Side-chain edits in a minibinder for a single-stranded DNA-binding protein

The target, a single-stranded DNA-binding protein from Campylobacterales: MFNKVILLGNLTRDIELKNAGGLMIGAAGIAVTRKFSGANGEKREETCFIDITFFGRQAEIANQYLNKGSKVLVEGRLKFDQWQDQNGNNRSKHSVVVESMEMLGNQNEPRNPQQAQTNRQNRPKQNIDVDMDDQEIPF

The starting binder, a helical design of 68 residues: SSFFAQMKGMFNEIKDYLTDEQMKIFLGVMSVVQEMEREGDGNVYLMEMLHEEMYEFKERILRRARNQ

Predicted complex (target, then binder):
């Protein structure tokens, strides 16, 4: 079986970061716009919105370097969740669990300038391409 | 607190099978969910997603334990 999603778009909000026993959890959304021509040559746009979740080191990096509007390339797995709300209604949602990320563009200055001041050797060299393979996630 | 109580039940089912790191993280997720519920955090989706991840993790642990 195979489940892979690749998205290139802009963050819809700042990362919401939480610390769960040393595992960082980052929640955000991504907007992906598709431009195309209709049947009669008219220009059309279609925007897809989906929530994305970062775990571990990627969550720390995303929170440190990204904000609302940042352009990112994410690769991950599509996740479907179902629940019943307080009114008894069935709810469902698709989201992406991020497995790798690449930050794009010259706007990738650290969100927290004080961290950048104290830790210049921590700048990633590789277009900020972060892979989750080296971190154990119990999920 | 429905999510926290359900997660506590899950923890009790698997705690004897967890490594120290897995236990620290599971308890940490429970703590995050408890805080979100206590504070009235509007991010019910994140709590539900974490609850489902912990349920699936529990099922994997129990399946591994049965197949040993």
């Amino acid at each position: 079986m195979f489940n892979k999603v690749i998205l290139l778009g802009n963050l819809t909000r700042d990362i919401e970061l939480k610390n769960a026993g040393g595992l960082m959890i980052g929640a955000a959304g991504i907007a992906v716009t598709r431009k195309f021509s209709g049947a009669n040559g008219e220009k059309r746009e279609e925007t897809c919105f989906i929530d994305i979740t970062f775990f571990g080191r990627q969550a720390e990096i995303a929170n440190q370097y990204l904000n609302k509007g940042s352009k990112v390339l994410v690769e991950g797995r599509l996740k479907f969740d179902q629940w019943q709300d307080q009114n008894g209604n069935n709810r469902s949602k698709h989201s992406v669990v991020v497995e790798s990320m690449e930050m794009l563009g010259n706007q990738n200055e650290p969100r927290n300038p004080q961290q950048a001041q104290t830790n210049r050797q921590n700048r990633p060299k590789q277009n900020i391409d972060v892979d989750m393979d080296d971190q154990e996630i119990p999920f | 607190s429905s999510f926290f109580a359900q997660m506590k039940g899950m923890f009790n089912e698997i705690k004897d099978y967890l490594t120290d790191e897995q236990m620290k993280i599971f308890l940490g997720v429970m703590s995050v969910v408890q805080e979100m519920e206590r504070e009235g955090d509007g991010n019910v989706y994140l709590m539900e997603m974490l609850h489902e991840e912990m349920y699936e993790f529990k099922e994997r642990i129990l399946r591994r334990a049965r197949n040993q």

The site lies mostly on the target's strands. It mixes nonpolar side chains (A20, L23, I25, A27, F55, W83, V97) with basic ones (K18, R77, K79, R91, K93) and acidic ones (E16, D51, D81, D85). Every structure and binding outcome here is a computer prediction, with no laboratory measurement behind it.

All edits are to the binder. Each mutant is made from and compared with the parent sequence, the best design so far, and its edits carry forward only if it replaces that parent.

What happens with N43→K/M54→L, in a loop and helix 3 of a starting binder that cannot be placed reliably on the target?

Result: Predicted affinity increases greatly, and this mutant becomes the parent sequence. K43 forms a salt bridge with target E16, while L54 rests against P138 near the target's C-terminus. The charge pair may help fix the binder's position, though either edit could contribute.

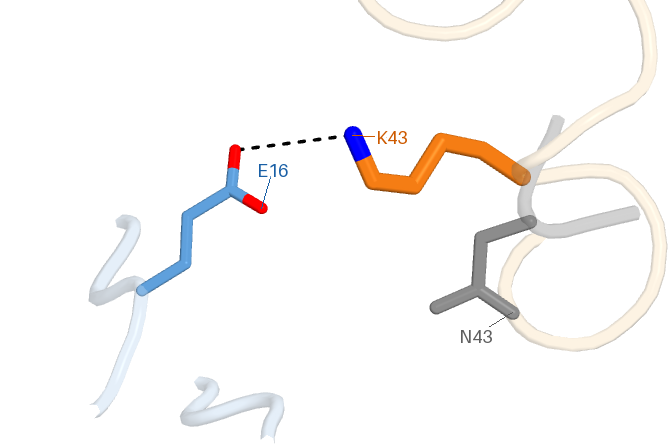
N43→K beside target E16, with the old binder overlaid on the new pose, the old side chain gray, the new one orange and the target residue blue. Here and below, any dashes link polar atoms that lie close in one sampled model; only those that persist from model to model count as bonds in the text.

In helix 3, E48 presses against the like-charged target D81, while E53 pairs with target R77 and touches F139. What does E48→S/E53→Y do?

Result: Computed binding goes up, and both edits join the parent sequence. S48 hydrogen-bonds to target K79 and D81, Y53 lies against target L23, and binder E52 takes over the bridge to R77. Replacing repulsion with hydrogen bonds probably helps, but its share cannot be separated from the tyrosine's.

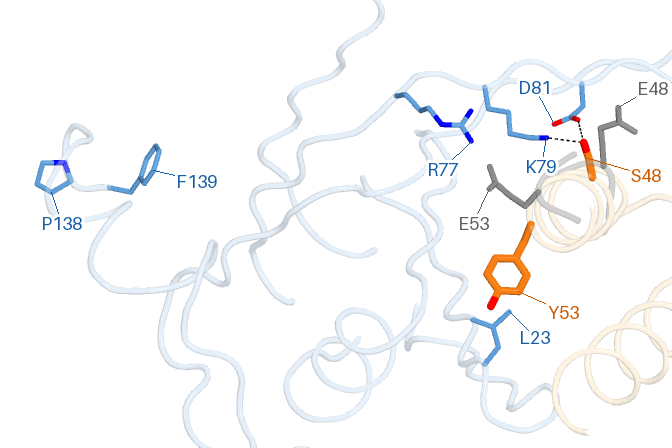
E48→S/E53→Y with target L23, R77, K79, D81 and F139.

Loop residue D41 lies against target W83 and hydrogen-bonds to it, pairs with R91 and sits near the acidic D85. How does D41→G fare?

Result: Predicted affinity is much lower. G41 makes no lasting contact with the target. The aspartate's interactions apparently outweigh any repulsion from D85, and glycine may also loosen the loop.

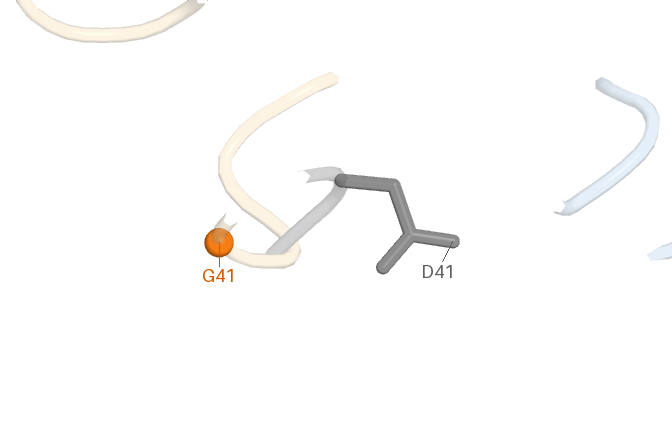
D41→G, with no target residue near enough to draw.

What about V32→H/Y45→E, where V32 in helix 2 touches target A20 and Y45 in helix 3 lies across target D51, K93 and S95?

Result: The modelled interaction gets weaker, and the binder shifts. H32 still touches A20, while E45 forms a salt bridge with K93 but comes close to the target's acidic D81. A charge pair may be poor compensation for the ring's broad contact, although the histidine could also be responsible.

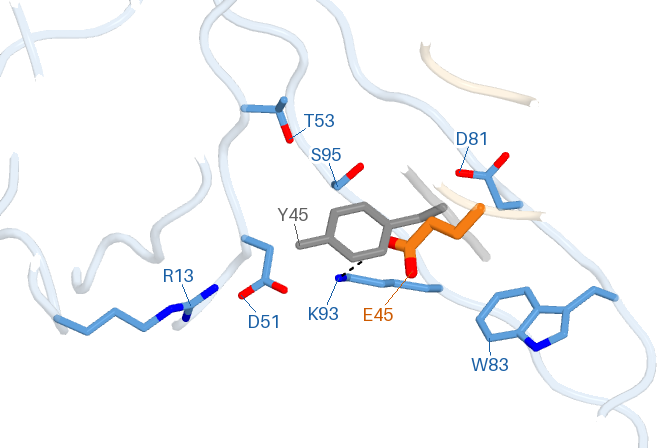
Y45→E among target D51, D81, K93 and S95.

G28 in helix 2 grazes target A20 and G21, and E52 pairs with target R77. What follows from G28→W/E52→W?

Result: Computed binding goes down sharply, leaving no dependable bound arrangement. Tryptophan probably lacks room at position 28, and at 52 it cannot supply the charge for a salt bridge.

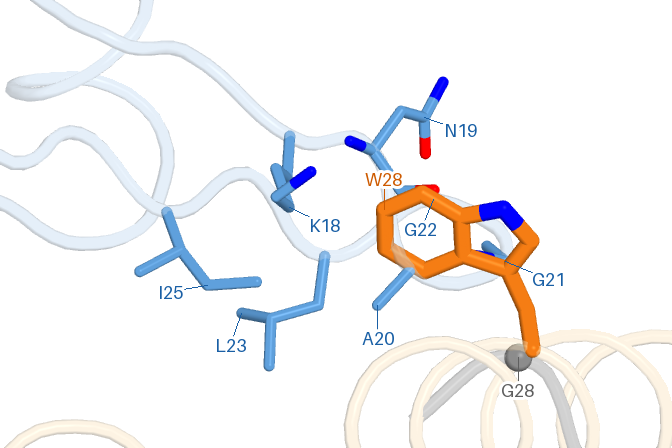
G28→W overlaid on the earlier pose, near target K18, A20, G21 and L23.

What does L46→Q/S48→N do to helix 3, where L46 sits on target A27 and T53, and S48 hydrogen-bonds to target K79 and D81?

Result: This mutant comes out far behind in the prediction. Q46 only brushes A27, N48 bonds to D81 alone, and binder D41 and E52 lose their links to target W83 and R77. An amide plausibly suits the small nonpolar patch less well than leucine, while asparagine may be too long to replace serine.

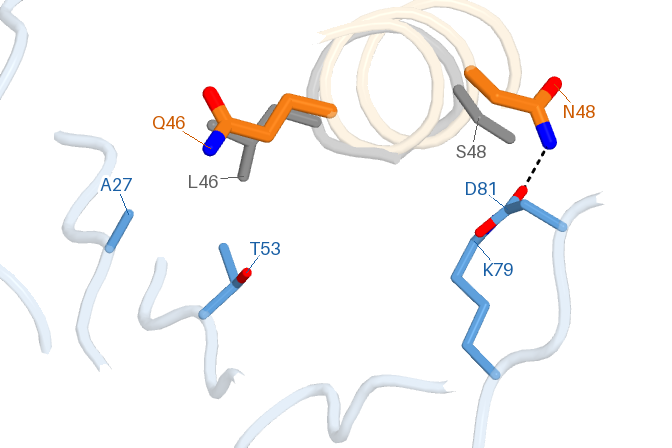
L46→Q/S48→N with target A27, T53, K79 and D81.

What is the effect of G28→Y alone, at the glycine that skims target A20 and G21?

Result: Predicted affinity decreases steeply, and the binder has no reliable placement. With no second edit involved, this suggests that helix 2 passes too close to the target here to admit an aromatic ring.

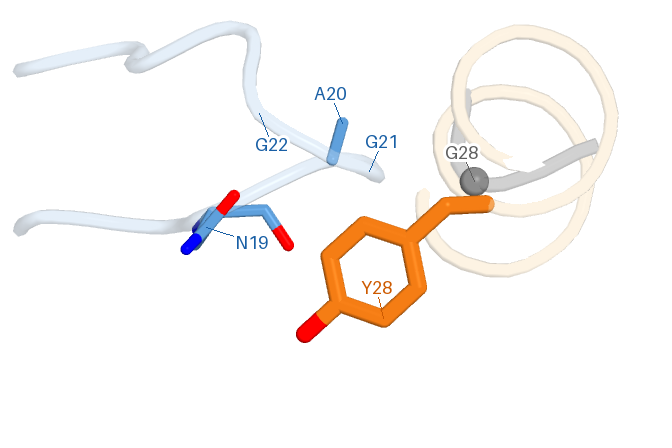
G28→Y overlaid on the earlier pose, beside target N19, A20, G21 and G22.

Loop residue K43 forms a salt bridge with target E16. What happens when K43→E reverses its charge?

Result: The modelled interaction gets far weaker. The binder moves, the bridge is gone, and E43 makes only glancing contact with target K18. Since E16 would repel a glutamate, a positive charge seems important at this position.

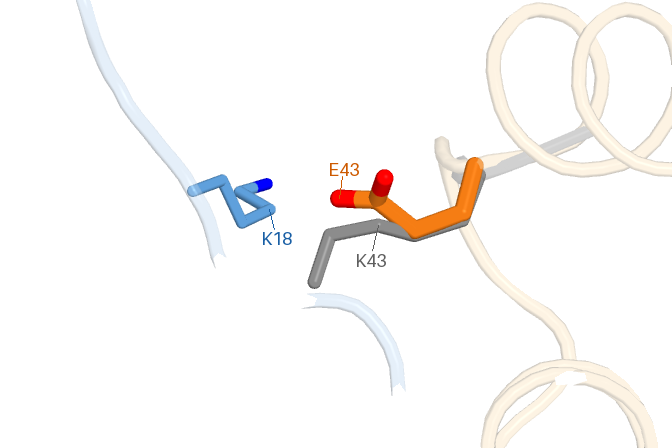
K43→E near target K18, with the old binder overlaid on the new pose.

How does E35→Y/L46→W compare, given that E35 in helix 2 just reaches target K18 and L46 covers target A27 and T53?

Result: Predicted affinity is lower. Y35 finds no steady partner, and W46 touches target K18, I25 and A27 in a shifted pose that loses the hydrogen bond from binder D41 to target W83. The large ring may fit only by displacing the binder.

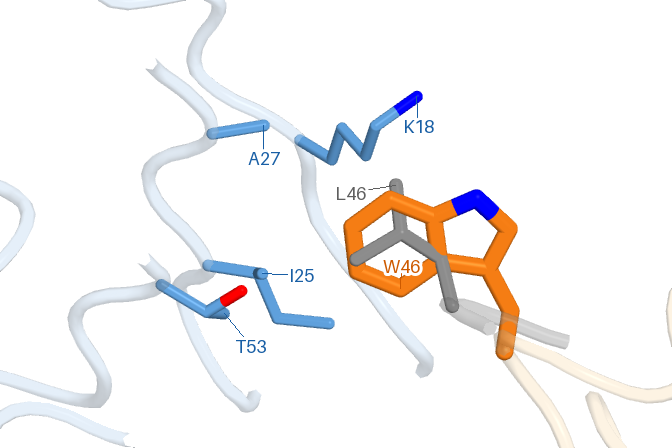
L46→W with target K18, I25, A27 and T53.

M36 in helix 2 leans on target K18, and L50 in helix 3 on target I25. What comes of M36→Q/L50→F?

Result: Computed binding goes down a long way, and no trustworthy pose emerges. Glutamine may be too polar for the lysine's hydrocarbon stem, or phenylalanine too bulky beside I25, but there are no contacts to settle the matter.

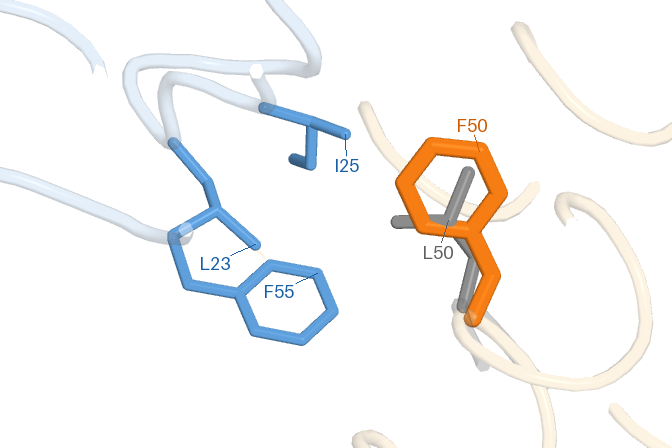
L50→F near target L23, I25 and F55.

What if D41→Y puts a ring in place of the loop aspartate that engages target W83 and R91, close to D85?

Result: Predicted affinity decreases greatly, and the binder's position becomes uncertain. Glycine and tyrosine both do badly here, which points to a preference for aspartate's compact, charged, hydrogen-bonding group.

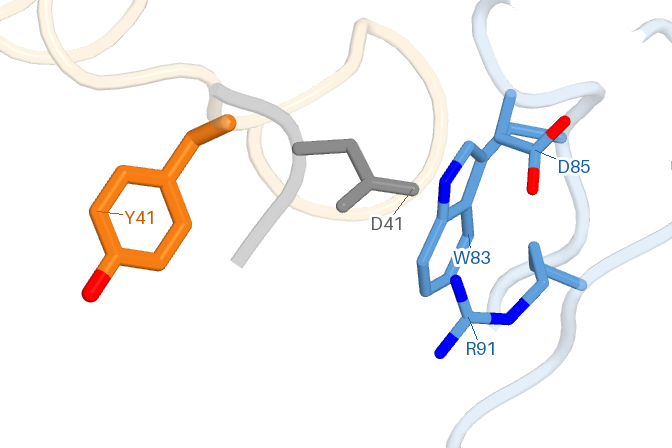
D41→Y overlaid on the earlier pose, with target W83, D85 and R91.

The binder's own I25, in helix 2, lightly touches target A20, G21 and L23. Where does I25→N leave the design?

Result: It comes out ahead in the prediction and becomes the parent sequence. N25 settles against target G21, which binder K24 no longer touches, and binder L50 gains contact with target A20. A polar side chain may suit the exposed backbone of this target loop, although no new hydrogen bond appears.

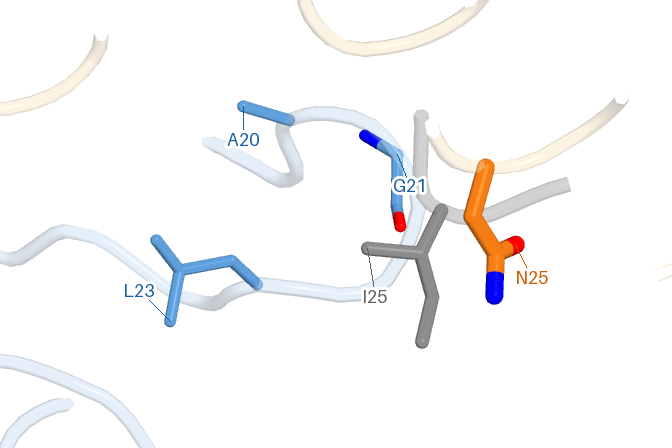
I25→N beside target A20, G21 and L23.

Q6 in helix 1 has no regular target partner, while V44 in helix 3 rests on target W83. What does Q6→K/V44→E change?

Result: Predicted affinity is far lower. K6 stays unengaged and E44 still meets W83, but binder D41 loses its hold on that ring. Putting a charge against the aromatic surface, and near another acid, is the likelier cause.

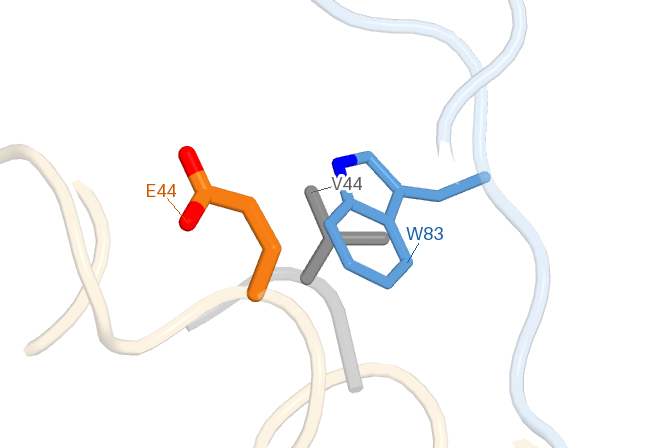
V44→E against target W83.

And V44→D/S48→E, which replaces the valine on target W83 and the serine bonded to target K79 and D81?

Result: The modelled interaction gets much weaker, with no credible docking arrangement. Glutamate at 48 presumably restores the repulsion with D81, and aspartate at 44 offers the tryptophan little nonpolar surface.

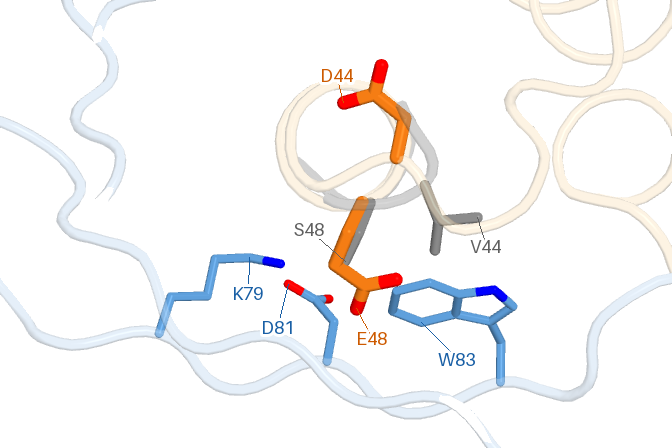
V44→D/S48→E overlaid on the earlier pose, with target K79, D81 and W83.

What happens when V44→A/E52→D shortens both the side chain touching target W83 and the one paired with target R77?

Result: Computed binding goes down markedly. A44 still touches W83, and D52 keeps the bridge while meeting target K79. Yet the binder shifts, and its N25 and V29 leave target G21 and A20. Shorter side chains may keep their partners only by pulling other contacts apart.

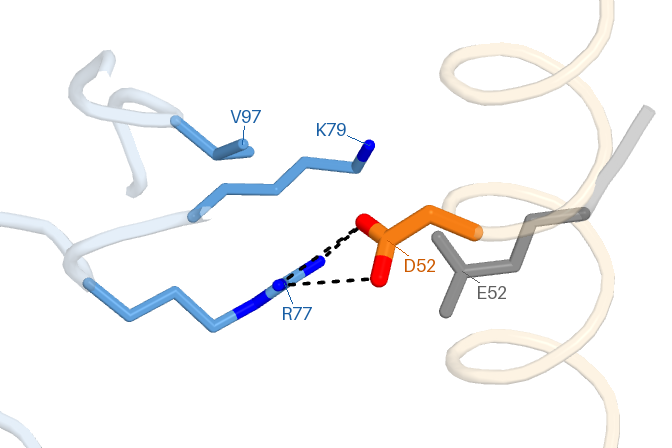
E52→D with target R77, K79 and V97.

V32 now sits against target K18 and A20, and S48 bonds to target K79 and D81. How does V32→F/S48→N turn out?

Result: There is a large decrease in predicted affinity. In a shifted pose, F32 keeps only A20, and N48 skims target K79, D81 and Q82 without hydrogen bonds. Either position may be too tight for the larger residue.

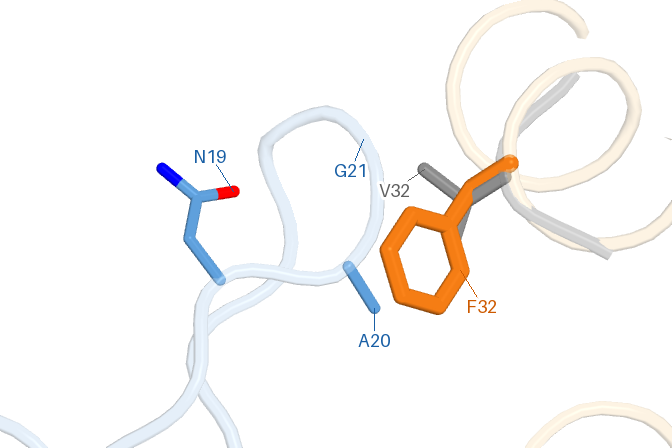
V32→F near target N19, A20 and G21, with the old binder overlaid on the new pose.

What does G28→T/Y45→Q do, replacing the glycine beside target A20 and G21 and the tyrosine over target D51, K93 and S95?

Result: The mutant falls far behind in the prediction. T28 grazes G21, and Q45 hydrogen-bonds to target R13, T53 and the backbone of A28 and I52. Meanwhile, binder N25 and V29 lose target G21 and A20. The new bonds apparently cannot offset the missing ring, crowding at 28, or both.

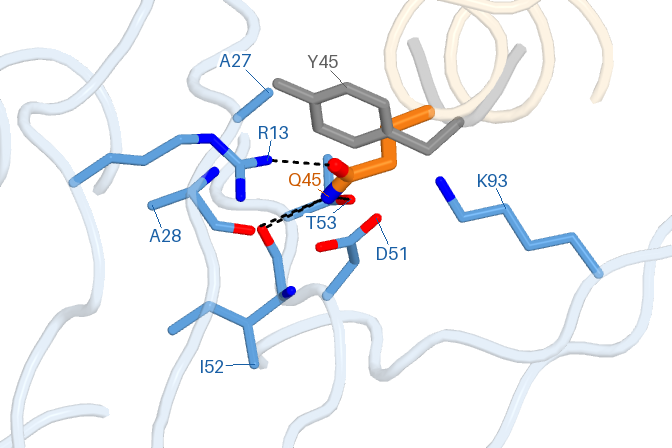
Y45→Q among target R13, A28, I52, T53 and K93, with the old binder overlaid on the new pose.

M49 in helix 3 nestles among target T53, F55, K79 and V97, and V44 touches target W83. What is the outcome of V44→A/M49→E?

Result: Predicted affinity is much lower. A44 stays on W83, and E49 touches F55 and forms salt bridges with target R77 and K79, but loses T53 and V97. Burying a charge may cost more than the bridges repay, though the alanine could also account for the drop.

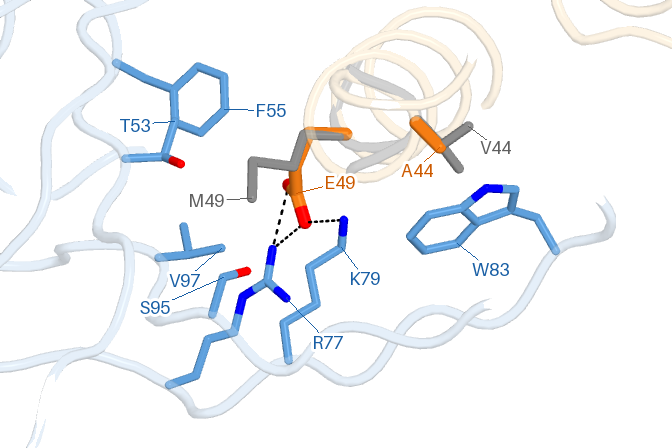
V44→A/M49→E with target T53, F55, R77, K79, W83 and V97.

The best design overall carries I25→N/N43→K/E48→S/E53→Y/M54→L, with a confidently modelled interface and far higher predicted affinity than the start. Its sequence is: SSFFAQMKGMFNEIKDYLTDEQMKNFLGVMSVVQEMEREGDGKVYLMSMLHEYLYEFKERILRRARNQ

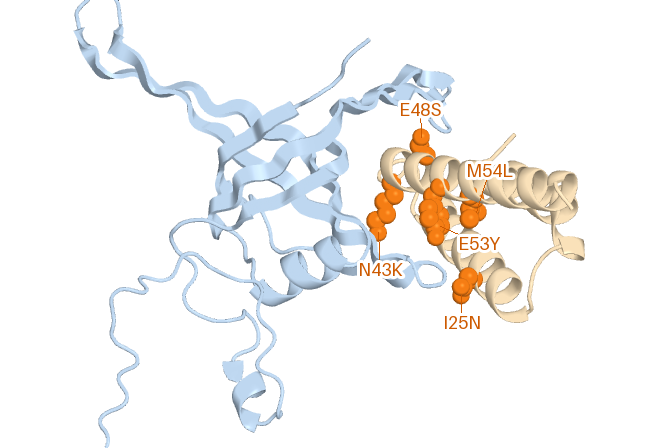
The final complex, with the target pale blue, the binder pale orange and side chains that differ from the start as orange spheres.

What does this target want from a binder? The predictions favor a helix 3 that lays nonpolar and aromatic side chains on the target's strands: V44 on W83, Y45 over D51, K93 and S95, L46 on A27 and T53, M49 by F55 and V97, L50 on A20 and I25, and Y53 on L23. Among these, a small hydrogen-bonding S48 suits target K79 and D81, and an acidic E52 reaches target R77. These positions change only in paired edits, so their individual preferences are inferred.

Single edits give firmer evidence. In the binder's loop, the predictions favor aspartate at 41 beside target W83 and a positive lysine at 43 facing target E16. In helix 2, they favor asparagine over isoleucine at 25 and a tiny glycine at 28, with V29, V32 and M36 supplying nonpolar contact around target K18 and A20.

The predictions argue against bulk at binder position 28 and an acid at 43. Less directly, they also disfavor acids at 44, 45, 48 and 49, larger rings at 32, 46 and 50, and shortening 44 and 52 together. Extra salt bridges or hydrogen bonds do not by themselves raise predicted affinity when the close fit around them is lost.